The target was a thioredoxin-like fold domain-containing protein from unclassified Candidatus Peregrinibacteria.

Its sequence, possibly a single domain of that protein: MTTFEVISADCPLCRTTLKTLRSAIEKRGCGCKVVEHRCQGDECCEPAKSHDVKAVPTVIRDGKTVHVGKLTQQEAEALLPSR

The starting nanobody, numbered sequentially along the chain: QVQLVESGGGLVQAGGSLRLSCAVSGRTVGDYPSGWFRQAPGKEREFVATIFSGGTMTLYADSVKGRFTISRDTAKNMVFLQMNSLKIEDTALYYCAVPRNDDFFYTIGEEFYYYWGQGTQVTVSS

Computed backbone of the complex, before any changes:
């Protein structure tokens, strides 16, 4: 089972990134899991520190950073496992 | 064309304060994160502070937390760094920088900043 972790904050880019990733997963039907880690204020959440995340939003797939910054639908579909 | 010009550097005694300014032309500062970096002689450039896009949320390097404050004035299109309780190890050339586009809410990675000023020297003496 593929697990995506999204390092996010309370921001429009982060909400759009999550929505776009979830939409691509639903369209593909891959059974992939999405976990959001929302960093608050000047504190980064533990997953952000453990992955040395330097920018928000960031998408991690199975423990590895696969995308940094704003995510388009095309980019989200490309991150999904092969059919 | 985006240009950034730092000012406000100078010589200050340890324990003193300085305020750095960054005038931005060619784009609106409020729509992008803005960052301050510094480079001491013989060292790599390091992250100091960032102010997030669209608001007042901020993030600082551990070495400056509680002493430095980043802010912006969107009406004047400027970014500031207030430096208090300065230490000799704060001596460096200070740069402001912004990313190329609006892809980030924030970033602390030098590689994600595209436009850079020429820097302003801060020298802290004992």
């Amino acid at each position: 089972m593929t697990t995506f972790e999204v390092i996010s904050a309370d921001c429009p880019l982060c909400r759009t990134t999550l929505k776009t990733l979830r939409s691509a997963i639903e369209k593909r039907g891959c059974g992939c899991k999405v976990v959001e880690h929302r960093c608050q204020g000047d504190e980064c959440c533990e997953p952000a520190k453990s992955h040395d995340v330097k920018a928000v939003p960031t998408v991690i797939r199975d423990g590895k950073t696969v995308h940094v910054g704003k995510l388009t639908q095309q980019e989200a579909e490309a991150l999904l496992p092969s059919r | 064309q985006v240009q950034l010009v730092e000012s406000g550097g100078g010589l200050v005694q340890a324990g003193g304060s300085l305020r750095l300014s960054c005038a931005v032309s060619g784009r609106t500062v409020g729509d992008y994160p803005s960052g301050w970096f510094r480079q001491a002689p013989g060292k790599e450039r390091e992250f100091v502070a960032t102010i997030f896009s669209g608001g007042t949320m901020t993030l600082y390097a551990d070495s400056v937390k509680g002493r430095f404050t980043i802010s912006r004035d969107t009406a004047k299109n400027m970014v500031f760094l207030q430096m208090n309780s300065l230490k000799i190890e704060d001596t460096a050339l200070y740069y402001c920088a912004v990313p190329r586009n609006d892809d980030f809410f924030y970033t602390i990675g030098e590689e994600f900043y595209y436009y850079w000023g020429q820097g302003t020297q801060v020298t802290v003496s004992s």

Every structure and every effect described here came from computational prediction, and none was measured.

The first variant carried Tyr106→His, in the binder's CDR3 loop. Had it been adopted, the target was predicted to be held more weakly. Tyr106 had rested against the target's Val56 and shared a backbone hydrogen bond with it. With histidine, the binder could not be placed reliably, perhaps because a smaller, more polar ring covered the valine poorly. The starting design remained the incumbent, the best so far.

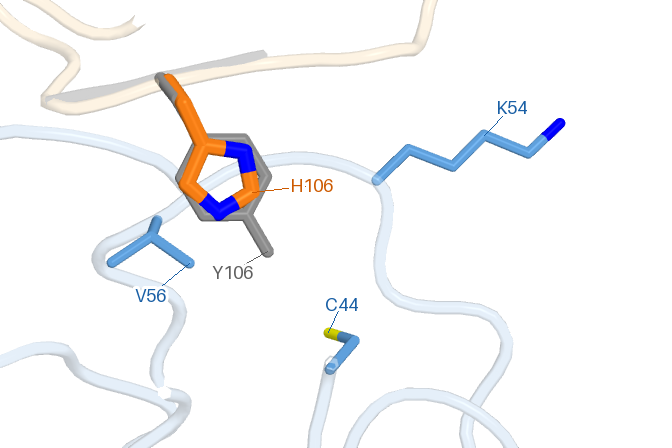
Tyr106→His beside the target's Cys44, Lys54 and Val56, with the old side chain gray, the new one orange and target residues blue. In every panel, a dashed line is a polar contact in that particular model; the description keeps to bonds found in a majority of the models.

Next, Asp103→Tyr in CDR3 was set against the incumbent, and the predicted advantage went to the incumbent. Asp103 had lain against the target's Lys70, forming a salt bridge and a backbone hydrogen bond. Tyrosine removed the charge and added bulk, but with no trustworthy model of the complex, the two effects could not be separated.

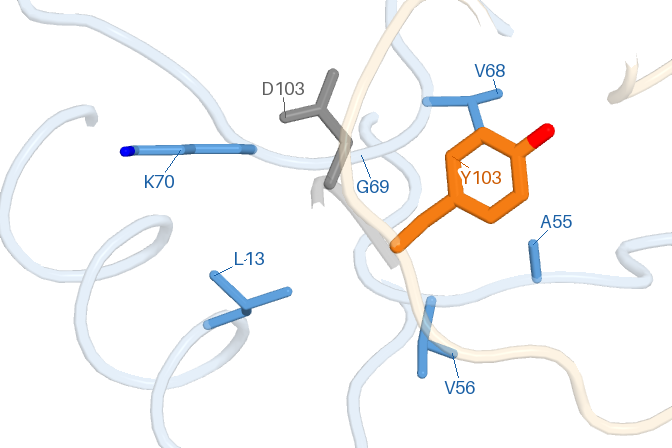
Asp103→Tyr near the target's Val68, Gly69 and Lys70.

For Phe105→Ala, also in CDR3, the computed consequence for complex formation was essentially no difference. Alanine gave up the target's Ala9 but still touched its Cys11 and Val56, keeping the backbone hydrogen bond to the latter. The binder's Phe52 now reached Ala9, which may have compensated for the missing ring. The incumbent stayed.

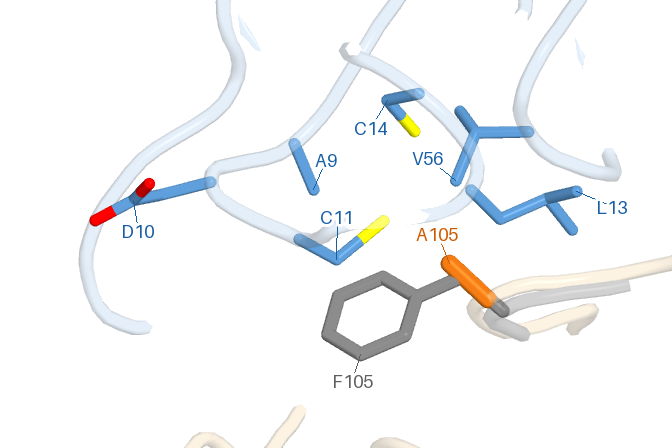
Phe105→Ala with the target's Ala9, Cys11 and Val56.

In simulations of the complex, the Thr107→Glu variant was predicted to bind less favorably than the incumbent. This CDR3 threonine had sat against the target's Ala55 and hydrogen-bonded to the backbone of its Lys54. No dependable arrangement emerged for glutamate. A long, charged side chain may have been hard to accommodate so near the target's main chain.

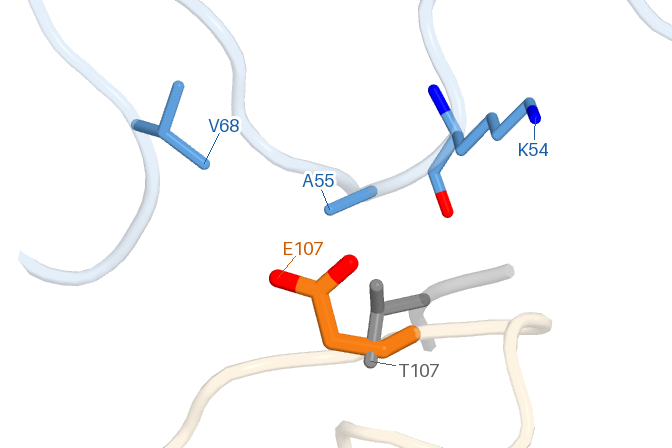
Thr107→Glu beside the target's Lys54, Ala55 and Val68.

With Gly109→Gln, further along CDR3, the nanobody was expected to hold the target more weakly. Glycine had only grazed the target's Lys54, and the variant's placement was uncertain, so contacts explained little. Glycine fits tight spaces and permits unusual backbone angles, and the loop may have needed either property.

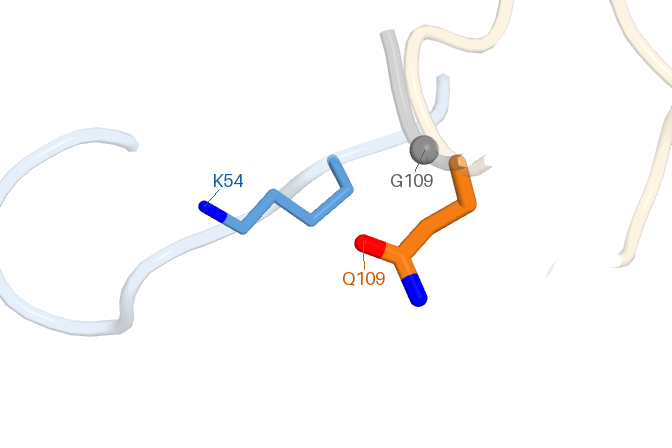
Gly109→Gln next to the target's Lys54.

When Phe105→Tyr was compared with the incumbent, predicted binding favored the variant. Like phenylalanine, tyrosine lay against the target's Ala9, Cys11 and Val56 and kept the backbone hydrogen bond with Val56. Elsewhere, the binder's Asp103 lost its salt bridge to the target's Lys70. These contacts did not account for the gain, although a hydroxyl can suit a ring whose edge meets water. Tyr105 was carried forward.

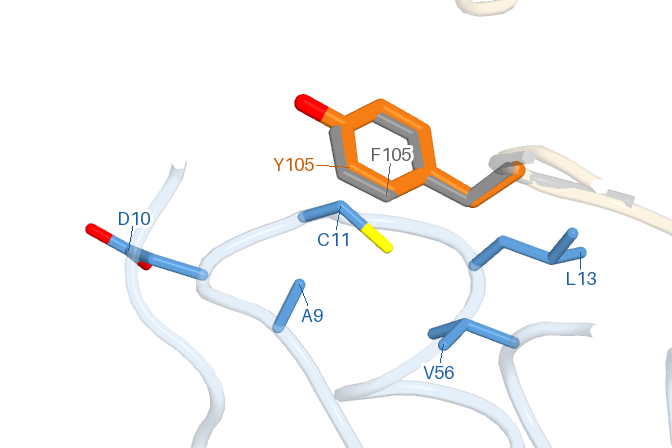
Phe105→Tyr among the target's Ala9, Asp10, Cys11 and Val56.

On that background, Gly109→Trp brought a large computed loss in complex formation. The glancing contact with the target's Lys54 gave way to a complex that could not be modelled with confidence. Together with the glutamine result, this suggested that the position had little tolerance for a sizeable side chain, polar or aromatic.

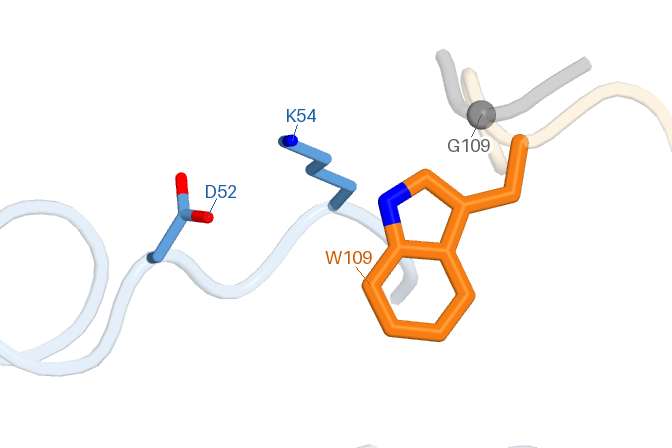
Gly109→Trp near the target's Asp52 and Lys54.

The Thr107→Gln variant was computed to bind far less favorably than the incumbent. Where threonine had fitted against the target's Ala55 and the Lys54 backbone, glutamine yielded no convincing fit. Since glutamine is neutral, charge alone was unlikely to explain the earlier glutamate result. Length, or the loss of threonine's branching near the backbone, seemed a better explanation.

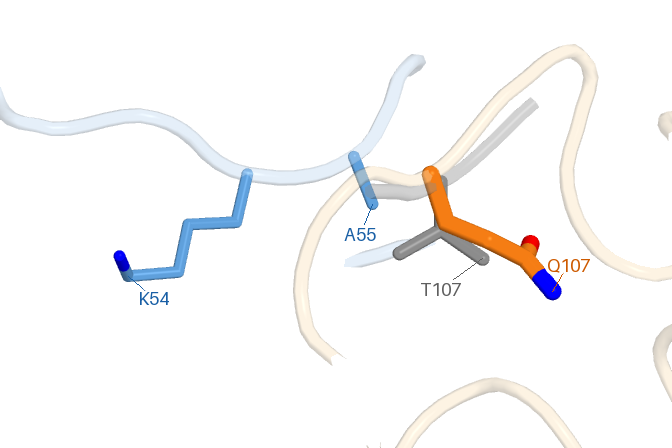
Thr107→Gln beside the target's Lys54 and Ala55.

Thr107→Glu then returned, this time alongside Tyr105, and the predicted hold on the target was far weaker. Again, no reliable structure showed what became of threonine's contacts with the target's Lys54 and Ala55. The change at position 105 had apparently made no room for a long polar residue here, and Thr107 stayed.

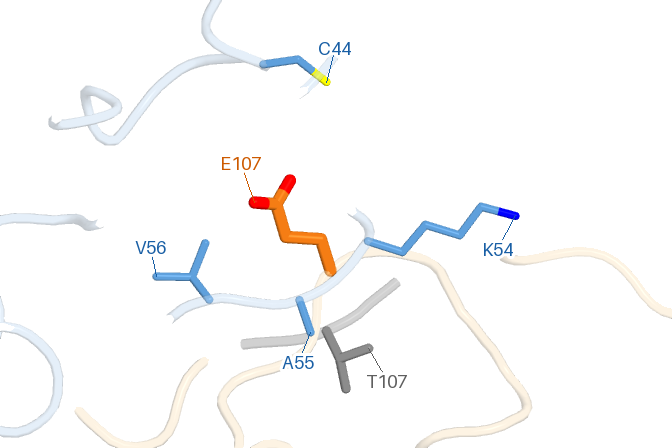
Thr107→Glu laid onto the earlier design's pose, with the target's Cys44, Lys54, Ala55 and Val56.

Between Tyr106→Trp and the incumbent, the advantage in modelled binding went to the variant. Tyrosine had leaned only on the target's Val56. Tryptophan preserved that contact and its backbone hydrogen bond while extending over the target's Cys44, Lys54 and Ala55. The broader ring probably buried more nonpolar surface, a reading that also fitted the poorer showing of histidine. Trp106 joined Tyr105 in the incumbent.

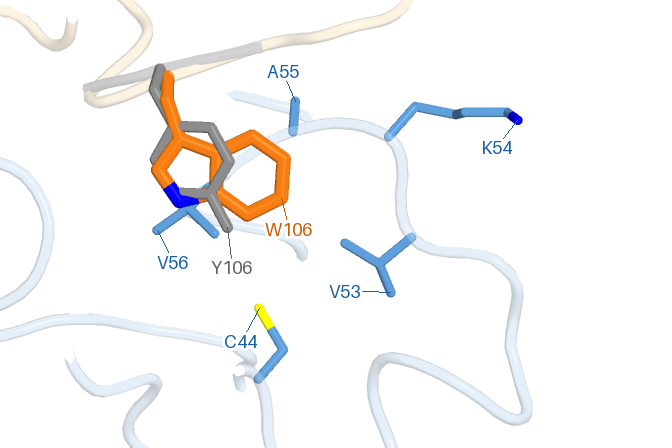
Tyr106→Trp with the target's Cys44, Lys54, Ala55 and Val56.

For Phe104→Trp, in the same loop, the predicted effect on complex formation was a large loss. Phenylalanine had nestled among the target's Ala55, Val68 and Gly69, whereas tryptophan retained only Ala55. The larger ring apparently could not settle into the same spot. Extra size seemed useful only where the target's shape could receive it.

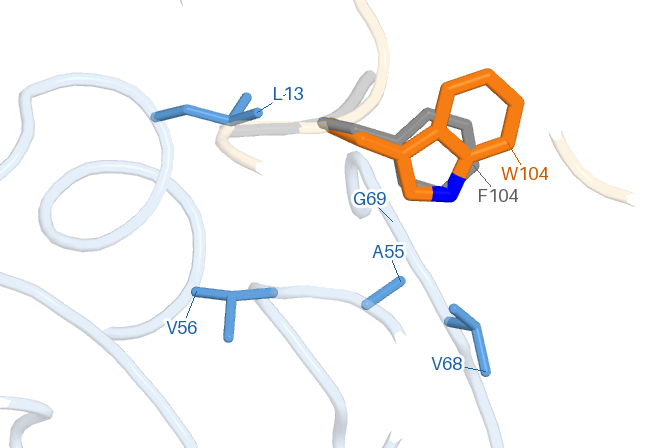
Phe104→Trp with the target's Ala55, Val68 and Gly69.

A variant combining Asp102→Gly, Tyr105→Leu and Ile108→Leu, all in CDR3, was expected from simulations to bind far less favorably. In the incumbent, Asp102 formed a salt bridge with the target's Lys70, and Tyr105 covered the target's Ala9, Cys11 and Val56. The binder's Ile108 lay along the target's Lys54, hydrogen-bonded backbone to backbone. The variant could not be positioned with any certainty, and no single mutation could be blamed.

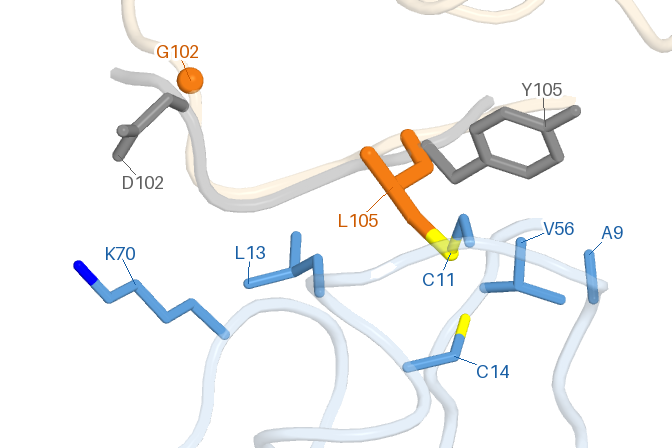
Tyr105→Leu and Asp102→Gly with the target's Ala9, Cys11, Val56 and Lys70.

Had Ser34→Thr, Asp103→Glu and Trp106→Tyr been adopted together, the expected grip on the target would have been far weaker. Position 34, in CDR1, made no lasting contact with the target as either serine or threonine. Glu103 kept the interactions with the target's Lys70 and also touched its Gly69. Tyr106 withdrew from the target's Cys44, Lys54 and Ala55, leaving only Val56. Undoing the tryptophan plausibly contributed, given its earlier effect alone, but the other mutations may have added to the cost.

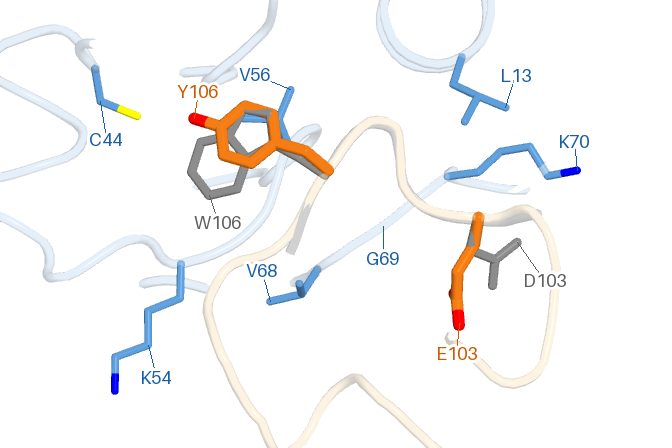
Trp106→Tyr and Asp103→Glu with the target's Cys44, Lys54, Val56, Gly69 and Lys70.

Phe52→Gln, Asp103→Lys and Trp106→Asn faced the incumbent together, and predicted binding favored the incumbent by a wide margin. Phe52, in CDR2, had merely brushed the target's Gly41. Lysine at 103 put a positive charge where the binder had met the target's Lys70, and asparagine removed the broad ring at 106. Repulsion and lost packing were both plausible, though no credible structure was available to check either.

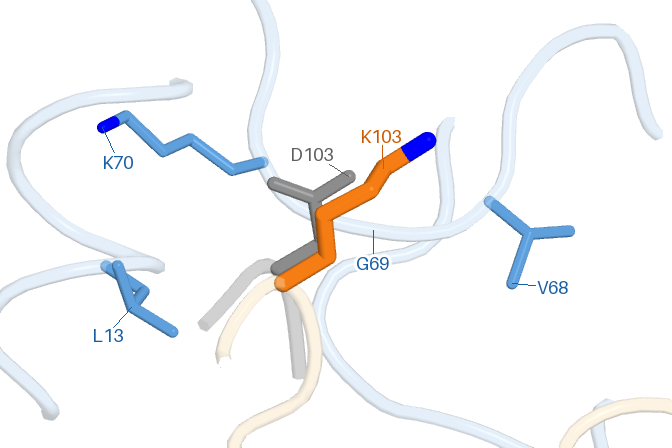
Asp103→Lys near the target's Leu13, Val68, Gly69 and Lys70.

The combination of Phe104→Ile, Tyr105→Thr and Ile108→Thr meant a large loss in computed complex formation. Ile104 reached only the target's Ala55, Thr105 packed only against its Cys11, and Thr108 no longer rested on its Lys54. The binder's Asp102 also lost its salt bridge. New contacts from the binder's Phe52 to the target's Ala9, and from Met57 to the target's Gln40, did not make up the difference. Because the backbone hydrogen bonds at 105 and 108 survived, the result suggested that they needed side-chain packing around them.

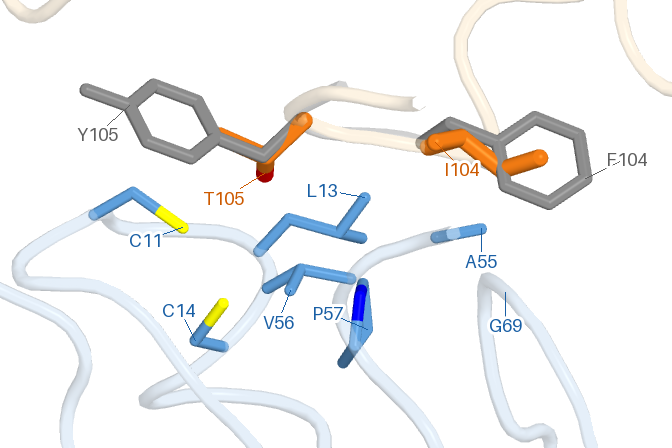
Tyr105→Thr and Phe104→Ile with the target's Cys11, Ala55, Val56 and Gly69.

In simulations, the variant with Asp102→Gly, Thr107→Val and Phe112→Leu, all in CDR3, was predicted to bind more favorably than the incumbent. Gly102 surrendered the salt bridge to the target's Lys70 and just skimmed its Leu13. Val107 lost threonine's hydrogen bond but stayed against the target's Ala55, offering a similar compact, branched shape without the hydroxyl. Leu112 kept phenylalanine's contact with the target's Val68 and added its Lys54. Better nonpolar packing may have outweighed the lost polar interactions, but the credit could not be divided. All three mutations were carried forward.

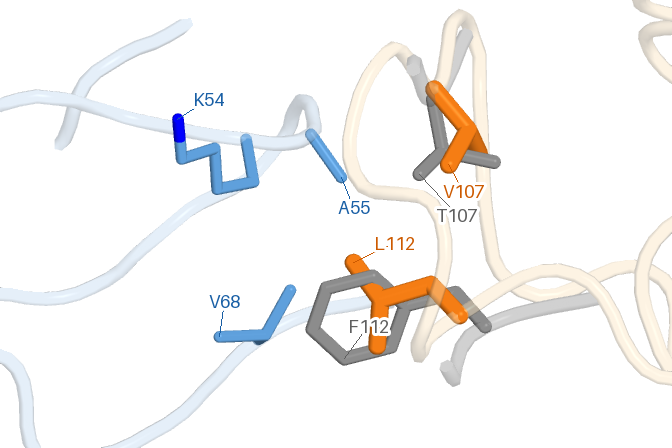
Phe112→Leu and Thr107→Val with the target's Lys54, Ala55 and Val68.

With Leu59→Ile, in CDR2, the target was predicted to be held about equally tightly. Both side chains touched the target's Asp42, so this contact seemed indifferent to where the side chain branched. The incumbent kept its leucine.

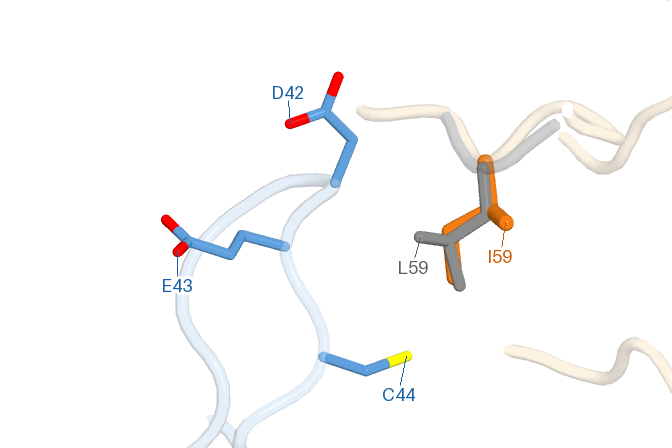
Leu59→Ile beside the target's Asp42, Glu43 and Cys44.

Ile108→Pro was weighed against the incumbent, and the computed advantage lay heavily with the incumbent. Isoleucine had both side-chain contact and a backbone hydrogen bond with the target's Lys54, while proline gave no well-defined complex. Proline lacks a backbone amide hydrogen and restricts the chain's angles, so it probably disrupted that pairing.

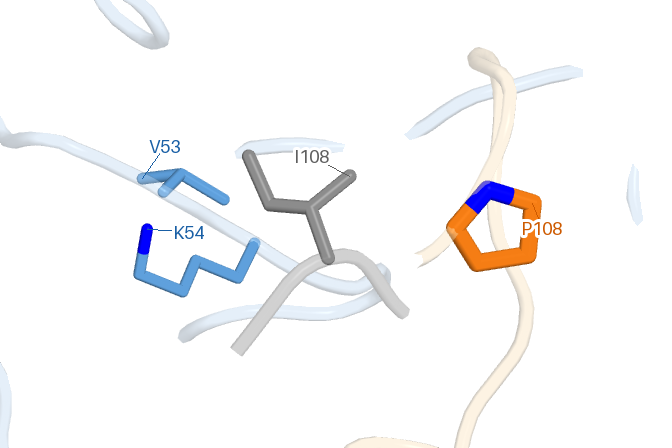
Ile108→Pro next to the target's Val53 and Lys54.

The best design overall therefore carried Asp102→Gly, Phe105→Tyr, Tyr106→Trp, Thr107→Val and Phe112→Leu. Its predicted binding was far better than that of the starting nanobody, with moderate confidence in the modelled interface.

Its sequence was: QVQLVESGGGLVQAGGSLRLSCAVSGRTVGDYPSGWFRQAPGKEREFVATIFSGGTMTLYADSVKGRFTISRDTAKNMVFLQMNSLKIEDTALYYCAVPRNGDFYWVIGEELYYYWGQGTQVTVSS

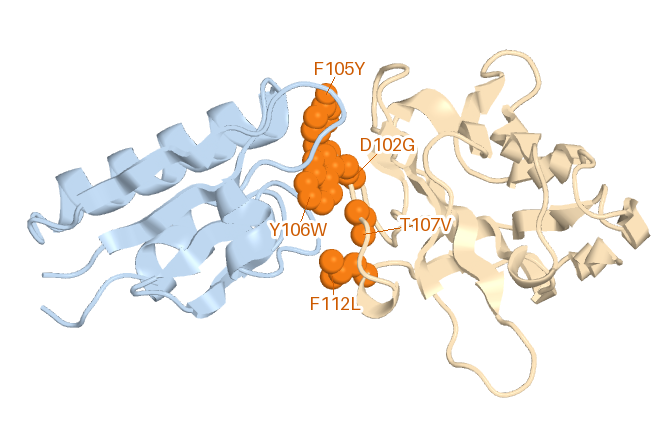
The whole final complex, with the target pale blue, the binder pale orange and the side chains that differ from the start as orange spheres.

For this target, the predictions favored a CDR3 that paired its backbone with the target's and surrounded those hydrogen bonds with well-fitted, largely nonpolar side chains. In the best design, binder position 103 paired with the target's Lys70, positions 105 and 106 with Val56, and positions 108 and 109 with Lys54. From CDR2, Met57 and Leu59 added contacts with the target's Gly41 and Asp42.

The clearest preferences were aromatic and specific to each site: phenylalanine at 104 against the target's Ala55, Val68 and Gly69, tyrosine at 105 over its Ala9 and Cys11, and tryptophan at 106 spanning its Cys44 and Lys54 to Val56. Position 105 seemed the most forgiving, since alanine matched phenylalanine there. The predictions also favored keeping Asp103, Ile108 and Gly109, with a short, branched residue at 107. Gly102, Val107 and Leu112 were supported only as a set, and the best design needed no salt bridge to the target's Lys70.

The changes to avoid, by these predictions, were tyrosine at 103, tryptophan at 104, a smaller polar residue at 106, long polar side chains at 107, proline at 108, bulk at 109, and trimming several of the loop's packing side chains at once.